# Nanobody edits against an actinobacterial sulfur carrier protein

One aspartate stands out on the face this nanobody covers. Two binder arginines reach for it, and the binder's third loop hydrogen-bonds to it backbone to backbone. The target is a sulfur carrier protein from Actinomycetota, and the sequence shown may be only one domain of it. Every structure here is modelled, and whether an edit helps, hurts or leaves binding alone is likewise a computed judgment, not a measurement.

Target: MKVRLRNPDRIVEVDGPAQVSDMLAQLDINPETVLVIHDNTLVTAKAMLPADAEVEIRPVISGGSHG

Starting nanobody: QVQLVESGGGSVQAGGSLRLSCVASGDTSIVSAIGWFRQAPGKEREGVAALRLRDGRTYYADSVKGRFTVSLDNAKNTVYLQMNSLKPEDTALYYCAASTLPNILTIAPEFYKYWGQGTQVTVSA

The predicted pose of the binder on its target:
């Protein structure tokens, strides 16, 4: 899958298919610090991303509390 | 603990070619990808090309696609950057770097943990 990170804009290819949580773990990204967008839709950590997904990751300004 | 040494830098006229080498040593079993990066004076370091060791997949910056090729020689434990059709804009200090993240492929520098000292490439008009 193709993952776009912001600030600065950059592309990371990640092996898929994968759950959002697994994709973030492969990137060593704390899921509490980001929002994940697929097909212009905010997706949750449990969502499955297909191998050909194009995904955007945006930082959370006032990060949520997650356990 | 991974050490990386670049070589093969030099001066060349525009349109020329150079091949850079990156030799990895130390605990190389943890290395998942080798990336090439460059930094020109007064500019931020930018990704050029990356190669993932387990499957040989590559990723290139748009500015070098079709001109630069990254490759692996397993017998010599060496990654190469073949640079063709060089332009003055390619003038920079070139670094190789190693990532330990096994399931990604990227030229984003924040995913690279070990860095070489760099080799200078100068392209004159």
């Amino acid at each position: 899958m193709k993952v776009r990170l912001r600030n600065p804009d950059r592309i990371v290819e990640v092996d898929g298919p994968a759950q959002v949580s697994d994709m973030l773990a492969q990137l060593d990204i704390n899921p509490e610090t980001v929002l994940v967008i697929h097909d212009n839709t905010l997706v949750t950590a449990k969502a499955m991303l297909p191998a050909d997904a194009e995904v955007e990751i945006r930082p959370v300004i006032s990060g949520g509390s997650h356990g | 603990q991974v050490q990386l040494v670049e070589s093969g830098g030099g001066s060349v006229q525009a349109g020329g070619s150079l091949r850079l080498s990156c030799v990895a040593s130390g605990d190389t079993s943890i290395v998942s990808a080798i990336g090439w990066f460059r930094q020109a004076p007064g500019k931020e370091r930018e990704g050029v090309a990356a190669l993932r060791l387990r499957d040989g997949r590559t990723y290139y910056a748009d500015s070098v696609k079709g001109r630069f090729t990254v490759s692996l020689d397993n017998a010599k434990n060496t990654v190469y950057l073949q640079m063709n059709s060089l332009k003055p804009e390619d003038t920079a200090l070139y670094y190789c770097a190693a990532s330990t993240l096994p399931n990604i492929l990227t030229i984003a520098p924040e995913f690279y943990k070990y860095w070489g000292q760099g080799t200078q490439v100068t392209v004159s008009a």

Residues are numbered sequentially along each chain, not by an antibody scheme. The aspartate is target Asp15. In the starting model, binder Arg52 and Arg54 in CDR2 form salt bridges with it, while Arg57 pairs with target Glu13 and Tyr59 lies against target Ile11 and Glu13. CDR3 does the rest. Asn103 and Leu105 make backbone-to-backbone hydrogen bonds with Asp15 and Glu13. The Thr106 side chain hydrogen-bonds to the backbone of Ile11. Ile104 touches Val12, Ala108 and Glu110 meet Arg10, and Phe111 fills a greasy patch of Leu5, Val12 and Leu27. Each round below edits the current lead, which at first is this starting design.

1. Round 1 tests R52N/F111T. Evaluated for its effect on binding to the target, the pair draws a strongly unfavorable predicted call. Arg52, in CDR2, holds a salt bridge with target Asp15, and Phe111, late in CDR3, sits on Leu5, Val12 and Leu27. The model places neither replacement reliably. Asparagine carries no charge, so it presumably cannot stand in for the arginine, but the pair doesn't show how much each edit costs. The starting design remains the lead.

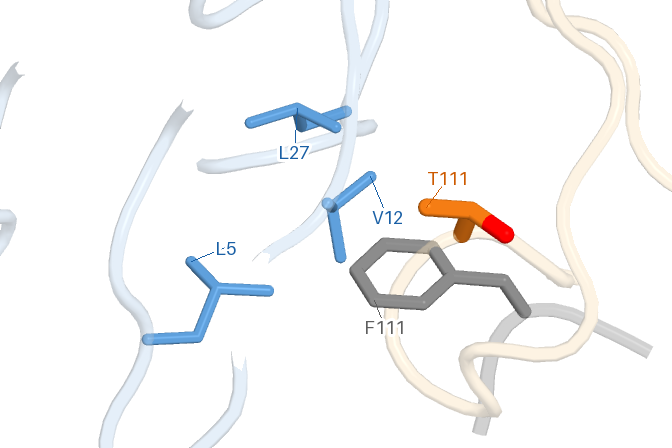
Close-up of F111T with target residues Leu5, Val12 and Leu27; the old side chain is gray, the new one orange and the target blue. Throughout, dashed lines are the polar contacts of just the one model drawn; some don't hold up in repeat predictions, and the text doesn't count them.

2. Round 2 tries Y59R alone. The predicted summary is a setback, plain rather than drastic. Tyr59 closes CDR2's side of the interface, resting on target Ile11 and Glu13. The arginine has no dependable modelled position there. Its positive charge might seem to suit Glu13, yet the prediction suggests that this doesn't repay the loss of an aromatic ring beside Ile11. The lead is unchanged.

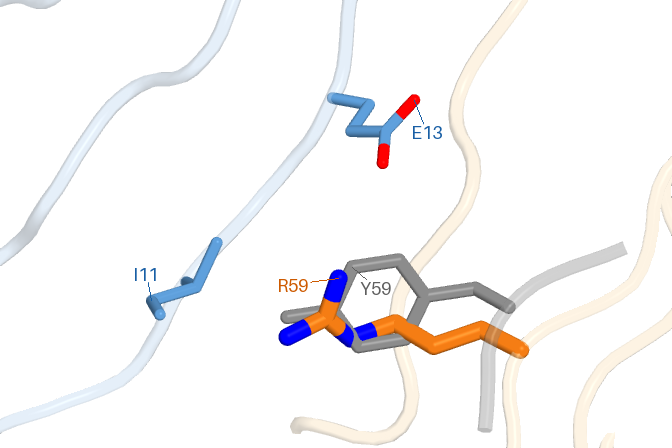
Close-up of Y59R with target residues Ile11 and Glu13.

3. Round 3 makes the single edit L101H. It is likely an improvement, and a plain one. Residue 101 is near the start of CDR3, where the leucine only grazes target Gln26. In the new model the histidine side chain hydrogen-bonds to the backbone of Gln26. A leucine side chain cannot hydrogen-bond at all, so this added polar contact is a reasonable explanation for the gain. The design carrying His101 becomes the current lead.

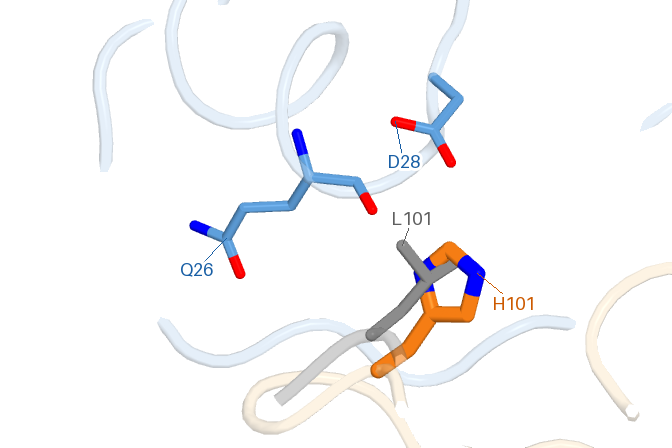
Close-up of L101H with target residues Gln26 and Asp28.

4. Round 4 combines E110S/F111M. Following this double edit, the modelled complex shows severely impaired binding. Both positions are late in CDR3: Glu110 forms a salt bridge with target Arg10, and Phe111 covers Leu5, Val12 and Leu27. Neither new side chain is placed with confidence. Serine is uncharged, so the pairing with Arg10 is probably lost. Methionine is still hydrophobic, and its share of the damage can't be separated here. The lead with His101 stands.

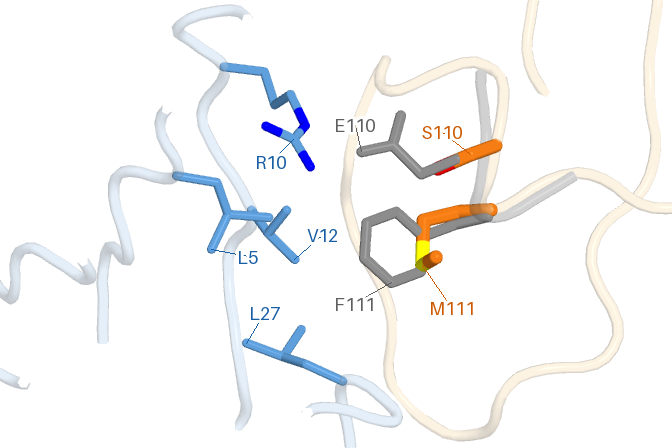
Close-up of F111M and E110S, laid onto the earlier design's pose, with target residues Leu5, Arg10, Val12 and Leu27.

5. Round 5 changes one residue, F111D. The entry lists its predicted effect on binding as heavily unfavorable. This time position 111 is tested by itself, so the loss belongs to this edit. The phenylalanine sits against target Leu5, Val12 and Leu27, and the aspartate that replaces it has no trustworthy placement. A negative charge is a poor match for three hydrophobic side chains, which likely accounts for the drop. The edit is not carried forward.

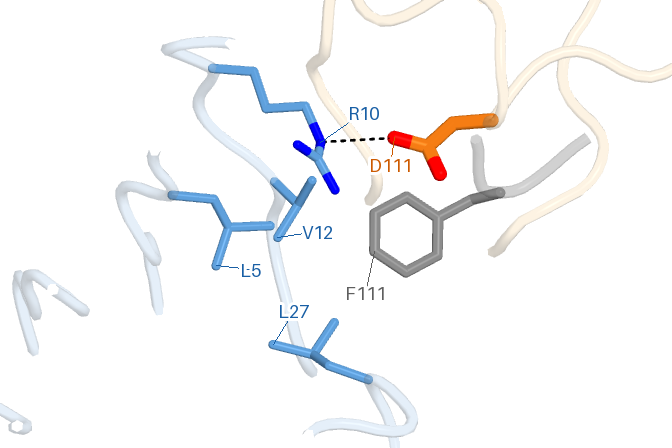
Close-up of F111D with target residues Leu5, Arg10, Val12 and Leu27.

6. Round 6 brings together Y59R/N103Q/T106S. Evaluated for its effect on binding, the trio gets a strongly unfavorable predicted call. Tyr59 contacts Ile11 and Glu13; Asn103 bonds to Asp15 through its backbone and also touches Gln26; Thr106 reaches the Ile11 backbone and rests on Val12. All three replacements are poorly resolved. Y59R already looked harmful alone, so it probably contributes again. Glutamine and serine are milder changes, and their effects remain open. The lead holds.

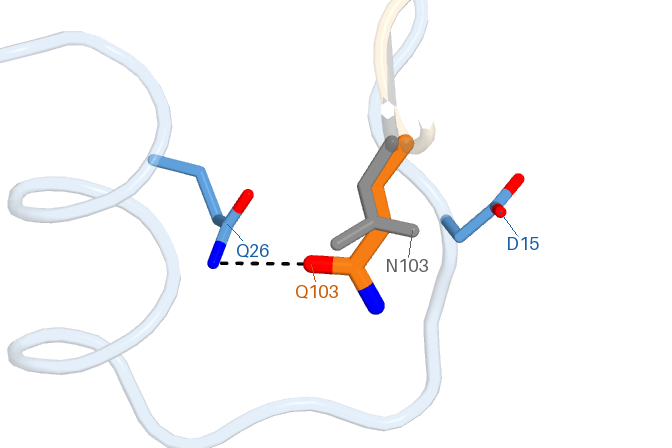
Close-up of N103Q with target residues Asp15 and Gln26.

7. Round 7 tests R52L/Y59F/N103R. Its predicted summary is a large setback. Arg52 and Asn103 both engage target Asp15, one by salt bridge and the other by a backbone hydrogen bond, while Tyr59 covers Ile11 and Glu13. None of the new side chains settles into a position worth reading. Leucine has no charge to offer Asp15, a likely part of the problem. Y59F keeps the ring and N103R adds a positive charge, but the bundle hides what either does. The lead is retained.

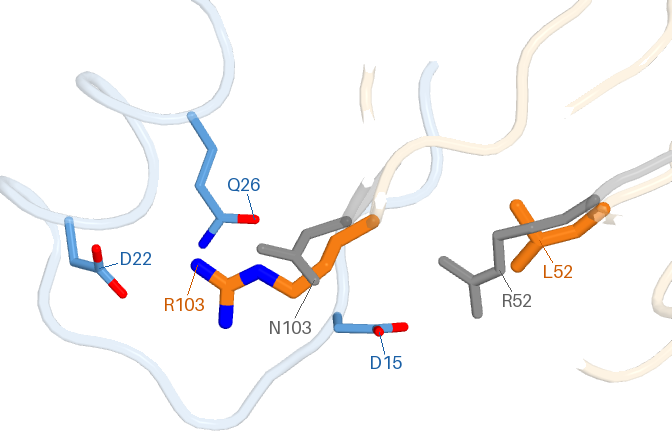
Close-up of N103R and R52L with target residues Asp15, Asp22 and Gln26.

8. Round 8 applies L105P/T106M/E110S, all in CDR3. The trio is likely a serious setback. Leu105 hydrogen-bonds backbone to backbone with target Glu13, Thr106 bonds to the Ile11 backbone through its side chain, and Glu110 pairs with Arg10. The model gives no reliable account of the replacements. Proline is the residue least able to hydrogen-bond through its backbone, so it may disturb the link to Glu13, though the three effects can't be pulled apart. The design is set aside.

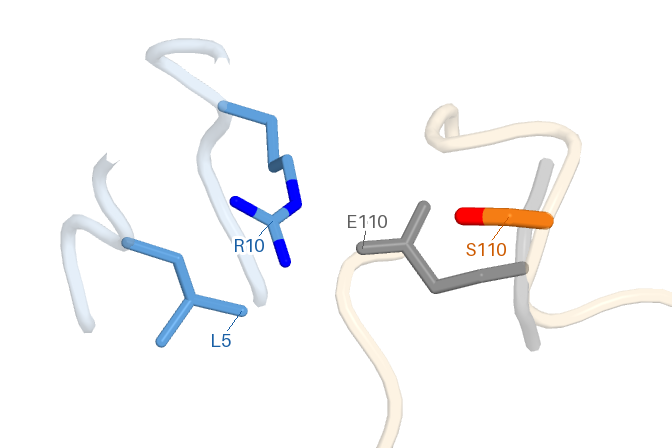
Close-up of E110S, laid onto the earlier design's pose, with target residues Leu5 and Arg10.

9. Round 9 isolates R52A. Following the edit, the modelled complex shows severely impaired binding. Arg52 makes its salt bridge with target Asp15 from CDR2, and the alanine makes no lasting contact with the target. Alanine is short and uncharged, so the simplest inference is that losing this ion pair is costly, even with Arg54 still available to the same aspartate. The lead keeps its arginine.

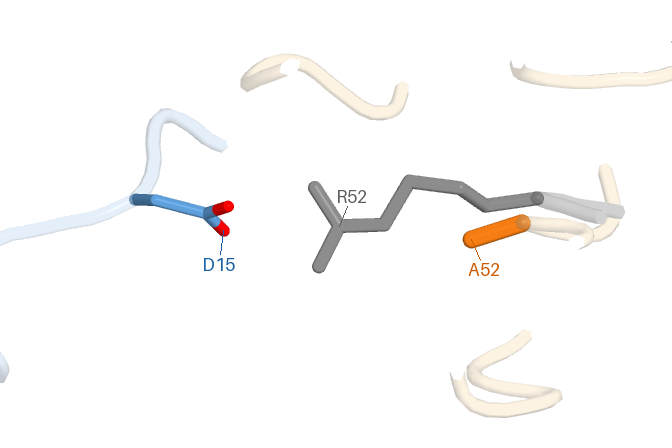
Close-up of R52A with target residue Asp15.

10. Round 10 turns to the neighboring arginine with R54L. The entry lists its predicted effect on binding as unfavorable, though less so than R52A against the same lead. Arg54 also forms a salt bridge with target Asp15, and the leucine keeps no lasting contact. An uncharged side chain cannot replace that ion pair, which probably explains the loss. Of the two arginines, Arg52 appears to matter more. The lead does not change.

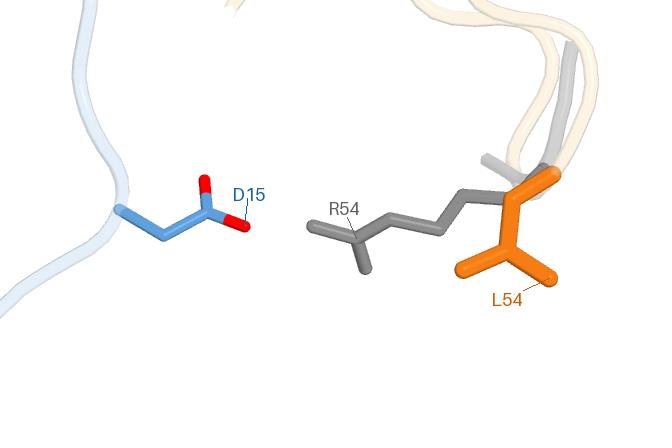
Close-up of R54L with target residue Asp15.

11. Round 11 repeats R54L and adds a second edit, giving R54L/T106I. Evaluated for binding, the pair receives a strongly unfavorable predicted call. This is a deeper loss than R54L produces alone on the same lead, which suggests that T106I does harm of its own. Thr106 hydrogen-bonds through its side chain to the backbone of target Ile11 and sits on Val12. Isoleucine has no hydroxyl, so that bond is presumably gone, although the new side chains are not confidently modelled. The lead stays.

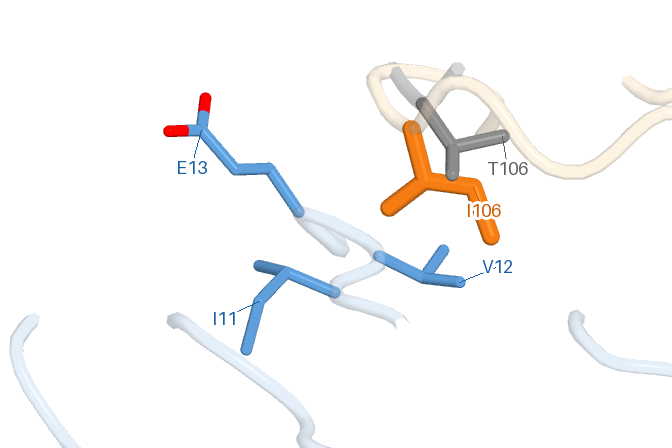
Close-up of T106I, laid onto the earlier design's pose, with target residues Ile11, Val12 and Glu13.

12. Round 12 pairs H101Y/T106D. The predicted summary is a large setback. His101 hydrogen-bonds to the Gln26 backbone in the lead, and Thr106 bonds to the Ile11 backbone while touching Val12. Neither substitute has a position that can be trusted. A charged aspartate is probably unwelcome against hydrophobic Val12, but the tyrosine could be contributing too. His101 and Thr106 both remain in the lead.

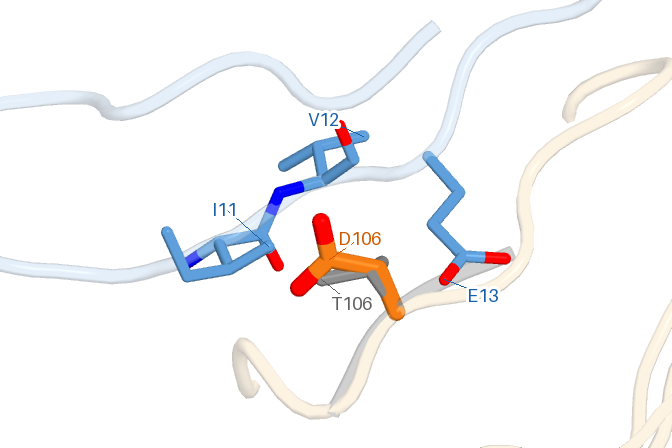
Close-up of T106D, laid onto the earlier design's pose, with target residues Ile11, Val12 and Glu13.

13. Round 13 alters the middle of CDR3 with I104V/L105N/A108G. The trio is likely a severe setback. Ile104 rests on target Val12 and Val14, Leu105 hydrogen-bonds to Glu13 through its backbone, and Ala108 touches Arg10. The replacements are too uncertain in the model to show which contacts survive. Valine and glycine are each smaller than what they replace, so some contact area may be lost, but no single edit can be blamed. The lead is kept.

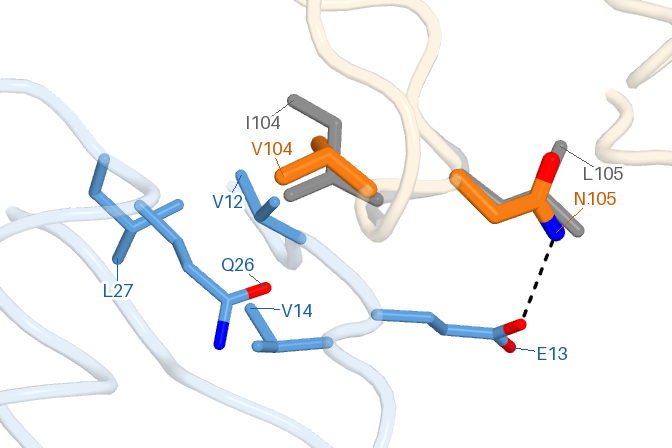
Close-up of I104V and L105N with target residues Val12, Glu13, Val14, Gln26 and Leu27.

14. Round 14 revisits the same loop with N103H/L105I. Following these edits, the modelled complex shows plainly improved binding. His103 keeps the backbone hydrogen bond with target Asp15 and the contact with Gln26, and gains another hydrogen bond to Asp15. Ile105 preserves the backbone bond with Glu13. The extra polar contact from histidine is a plausible source of the gain, though the isoleucine may share in it. Both edits enter the current lead.

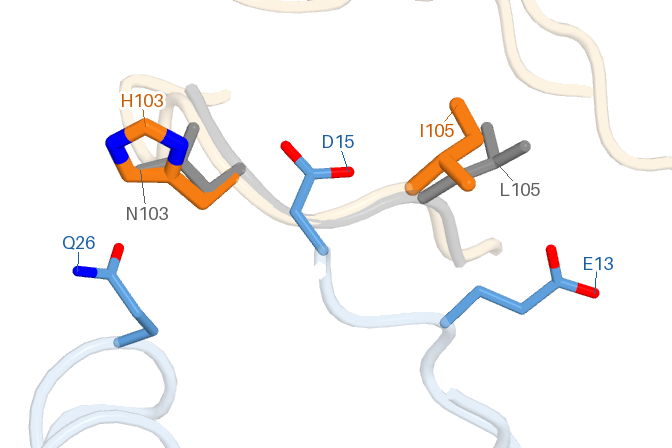
Close-up of N103H and L105I with target residues Glu13, Asp15 and Gln26.

15. Round 15 tests L53I/T100L/Y112F. The entry lists the predicted effect on binding as favorable, a plain gain. Residue 53 is in CDR2, while 100 and 112 lie toward the two ends of CDR3. None of them makes a lasting contact with the target before or after the change, so the contacts don't explain the result. Nor can the gain be assigned to any one edit. All three are carried into the current lead.

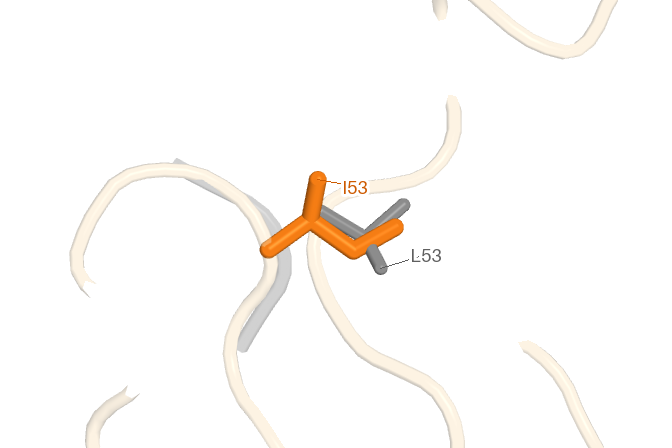
Close-up of L53I; no target residue is close enough to be drawn.

16. Round 16 proposes Y59L/I105R/A108D. Evaluated for binding, the trio draws a strongly unfavorable predicted call. Here the new contacts are readable. Arg105 keeps its backbone bond to target Glu13 and adds a salt bridge, and Asp108 gains one with Arg10. But Leu59 loses the tyrosine's hold on Ile11 and Glu13, the Arg57 salt bridge with Asp15 disappears, the Thr106 bond to Ile11 goes, and Glu110 no longer rests on Arg10. The two new ion pairs apparently don't pay for those losses. The lead survives intact.

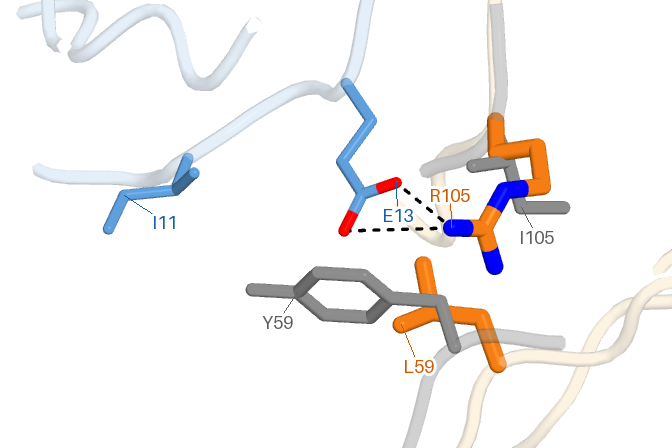
Close-up of I105R and Y59L with target residues Ile11 and Glu13.

17. Round 17 changes two CDR2 positions, R52Y/Y59D. Its predicted summary is a large setback. The edits remove the arginine that pairs with target Asp15 and the tyrosine that covers Ile11 and Glu13, and neither newcomer is confidently placed. An aspartate near Glu13 sets like charges close together, a likely contributor, while the tyrosine at 52 has no positive charge for Asp15. The two costs remain mixed. The lead is untouched.

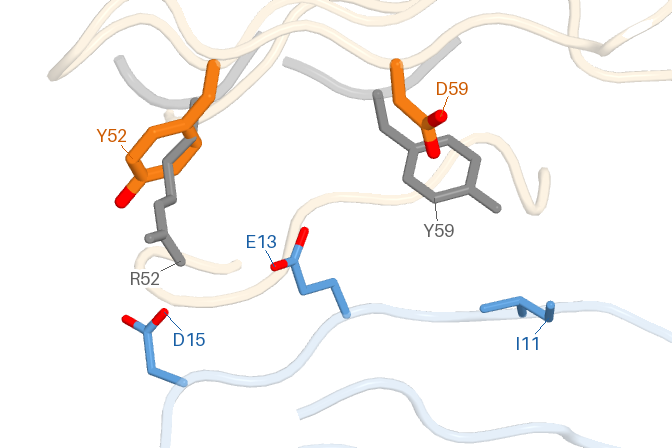
Close-up of Y59D and R52Y with target residues Ile11, Glu13 and Asp15.

18. Round 18 tries Y59R/I105Y/F111L. The trio is likely a severe setback. Tyr59 and Ile105 both touch target Glu13, Ile105 also holds its backbone bond there, and Phe111 covers Leu5, Val12 and Leu27. The model cannot settle the three replacements. Leucine is hydrophobic but has no aromatic ring, so it may cover that patch less fully. Y59R probably adds to the loss, as its solo test suggests. The lead from round 15 is retained.

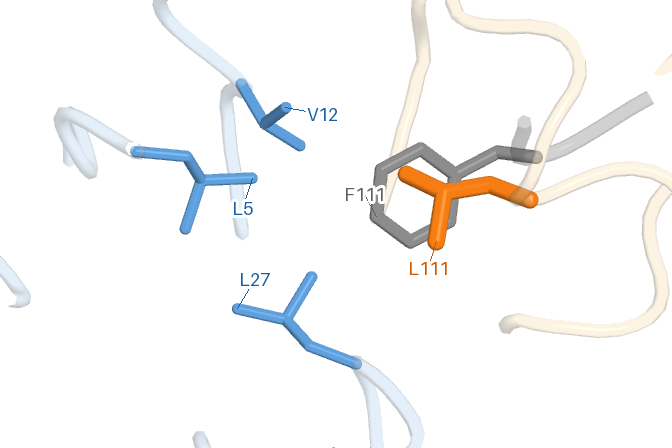
Close-up of F111L with target residues Leu5, Val12 and Leu27.

The overall best is therefore the round 15 design, which carries L53I, T100L, L101H, N103H, L105I and Y112F. It is predicted to bind far better than the starting nanobody, with moderate confidence in its modelled interface. In that final model, His101 hydrogen-bonds to target Asp28 rather than to the Gln26 backbone, so its exact partner is uncertain.

Final design: QVQLVESGGGSVQAGGSLRLSCVASGDTSIVSAIGWFRQAPGKEREGVAALRIRDGRTYYADSVKGRFTVSLDNAKNTVYLQMNSLKPEDTALYYCAASLHPHIITIAPEFFKYWGQGTQVTVSA

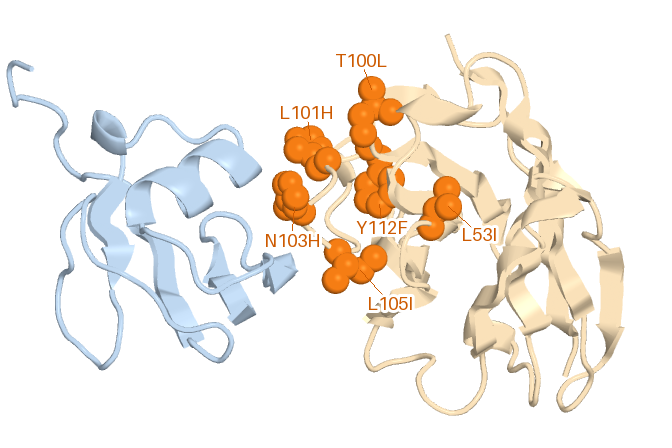
The whole final complex, with the target pale blue, the binder pale orange and the side chains that differ from the start shown as orange spheres.

What this target wants, as far as the predictions go, is positive charge from CDR2 and a carefully matched CDR3. They favor arginine at 52 and 54 facing Asp15. Removing either charge alone is costly, more so at 52. Tyrosine is favored at 59: arginine fails there alone, and phenylalanine, leucine and aspartate appear only in losing combinations.

In CDR3, phenylalanine at 111 suits the patch of Leu5, Val12 and Leu27. Aspartate there is clearly disfavored, while threonine, methionine and leucine were never tested apart from other edits. Histidine at 101 helps by itself. Histidine at 103 arrives with isoleucine at 105, so they share the credit. Threonine at 106 looks worth keeping for its side-chain bond to the Ile11 backbone, with the comparison in round 11 as the best evidence. Glutamate at 110, facing Arg10, also looks worth keeping, as do isoleucine at 104 and alanine at 108, but those positions were changed only in company.

The predictions advise against giving up the arginines facing Asp15, putting negative charge into the hydrophobic patch, or counting on new salt bridges to repay lost contacts. The gain from residues 53, 100 and 112 is a reminder that positions away from the target can matter for reasons the contacts don't reveal.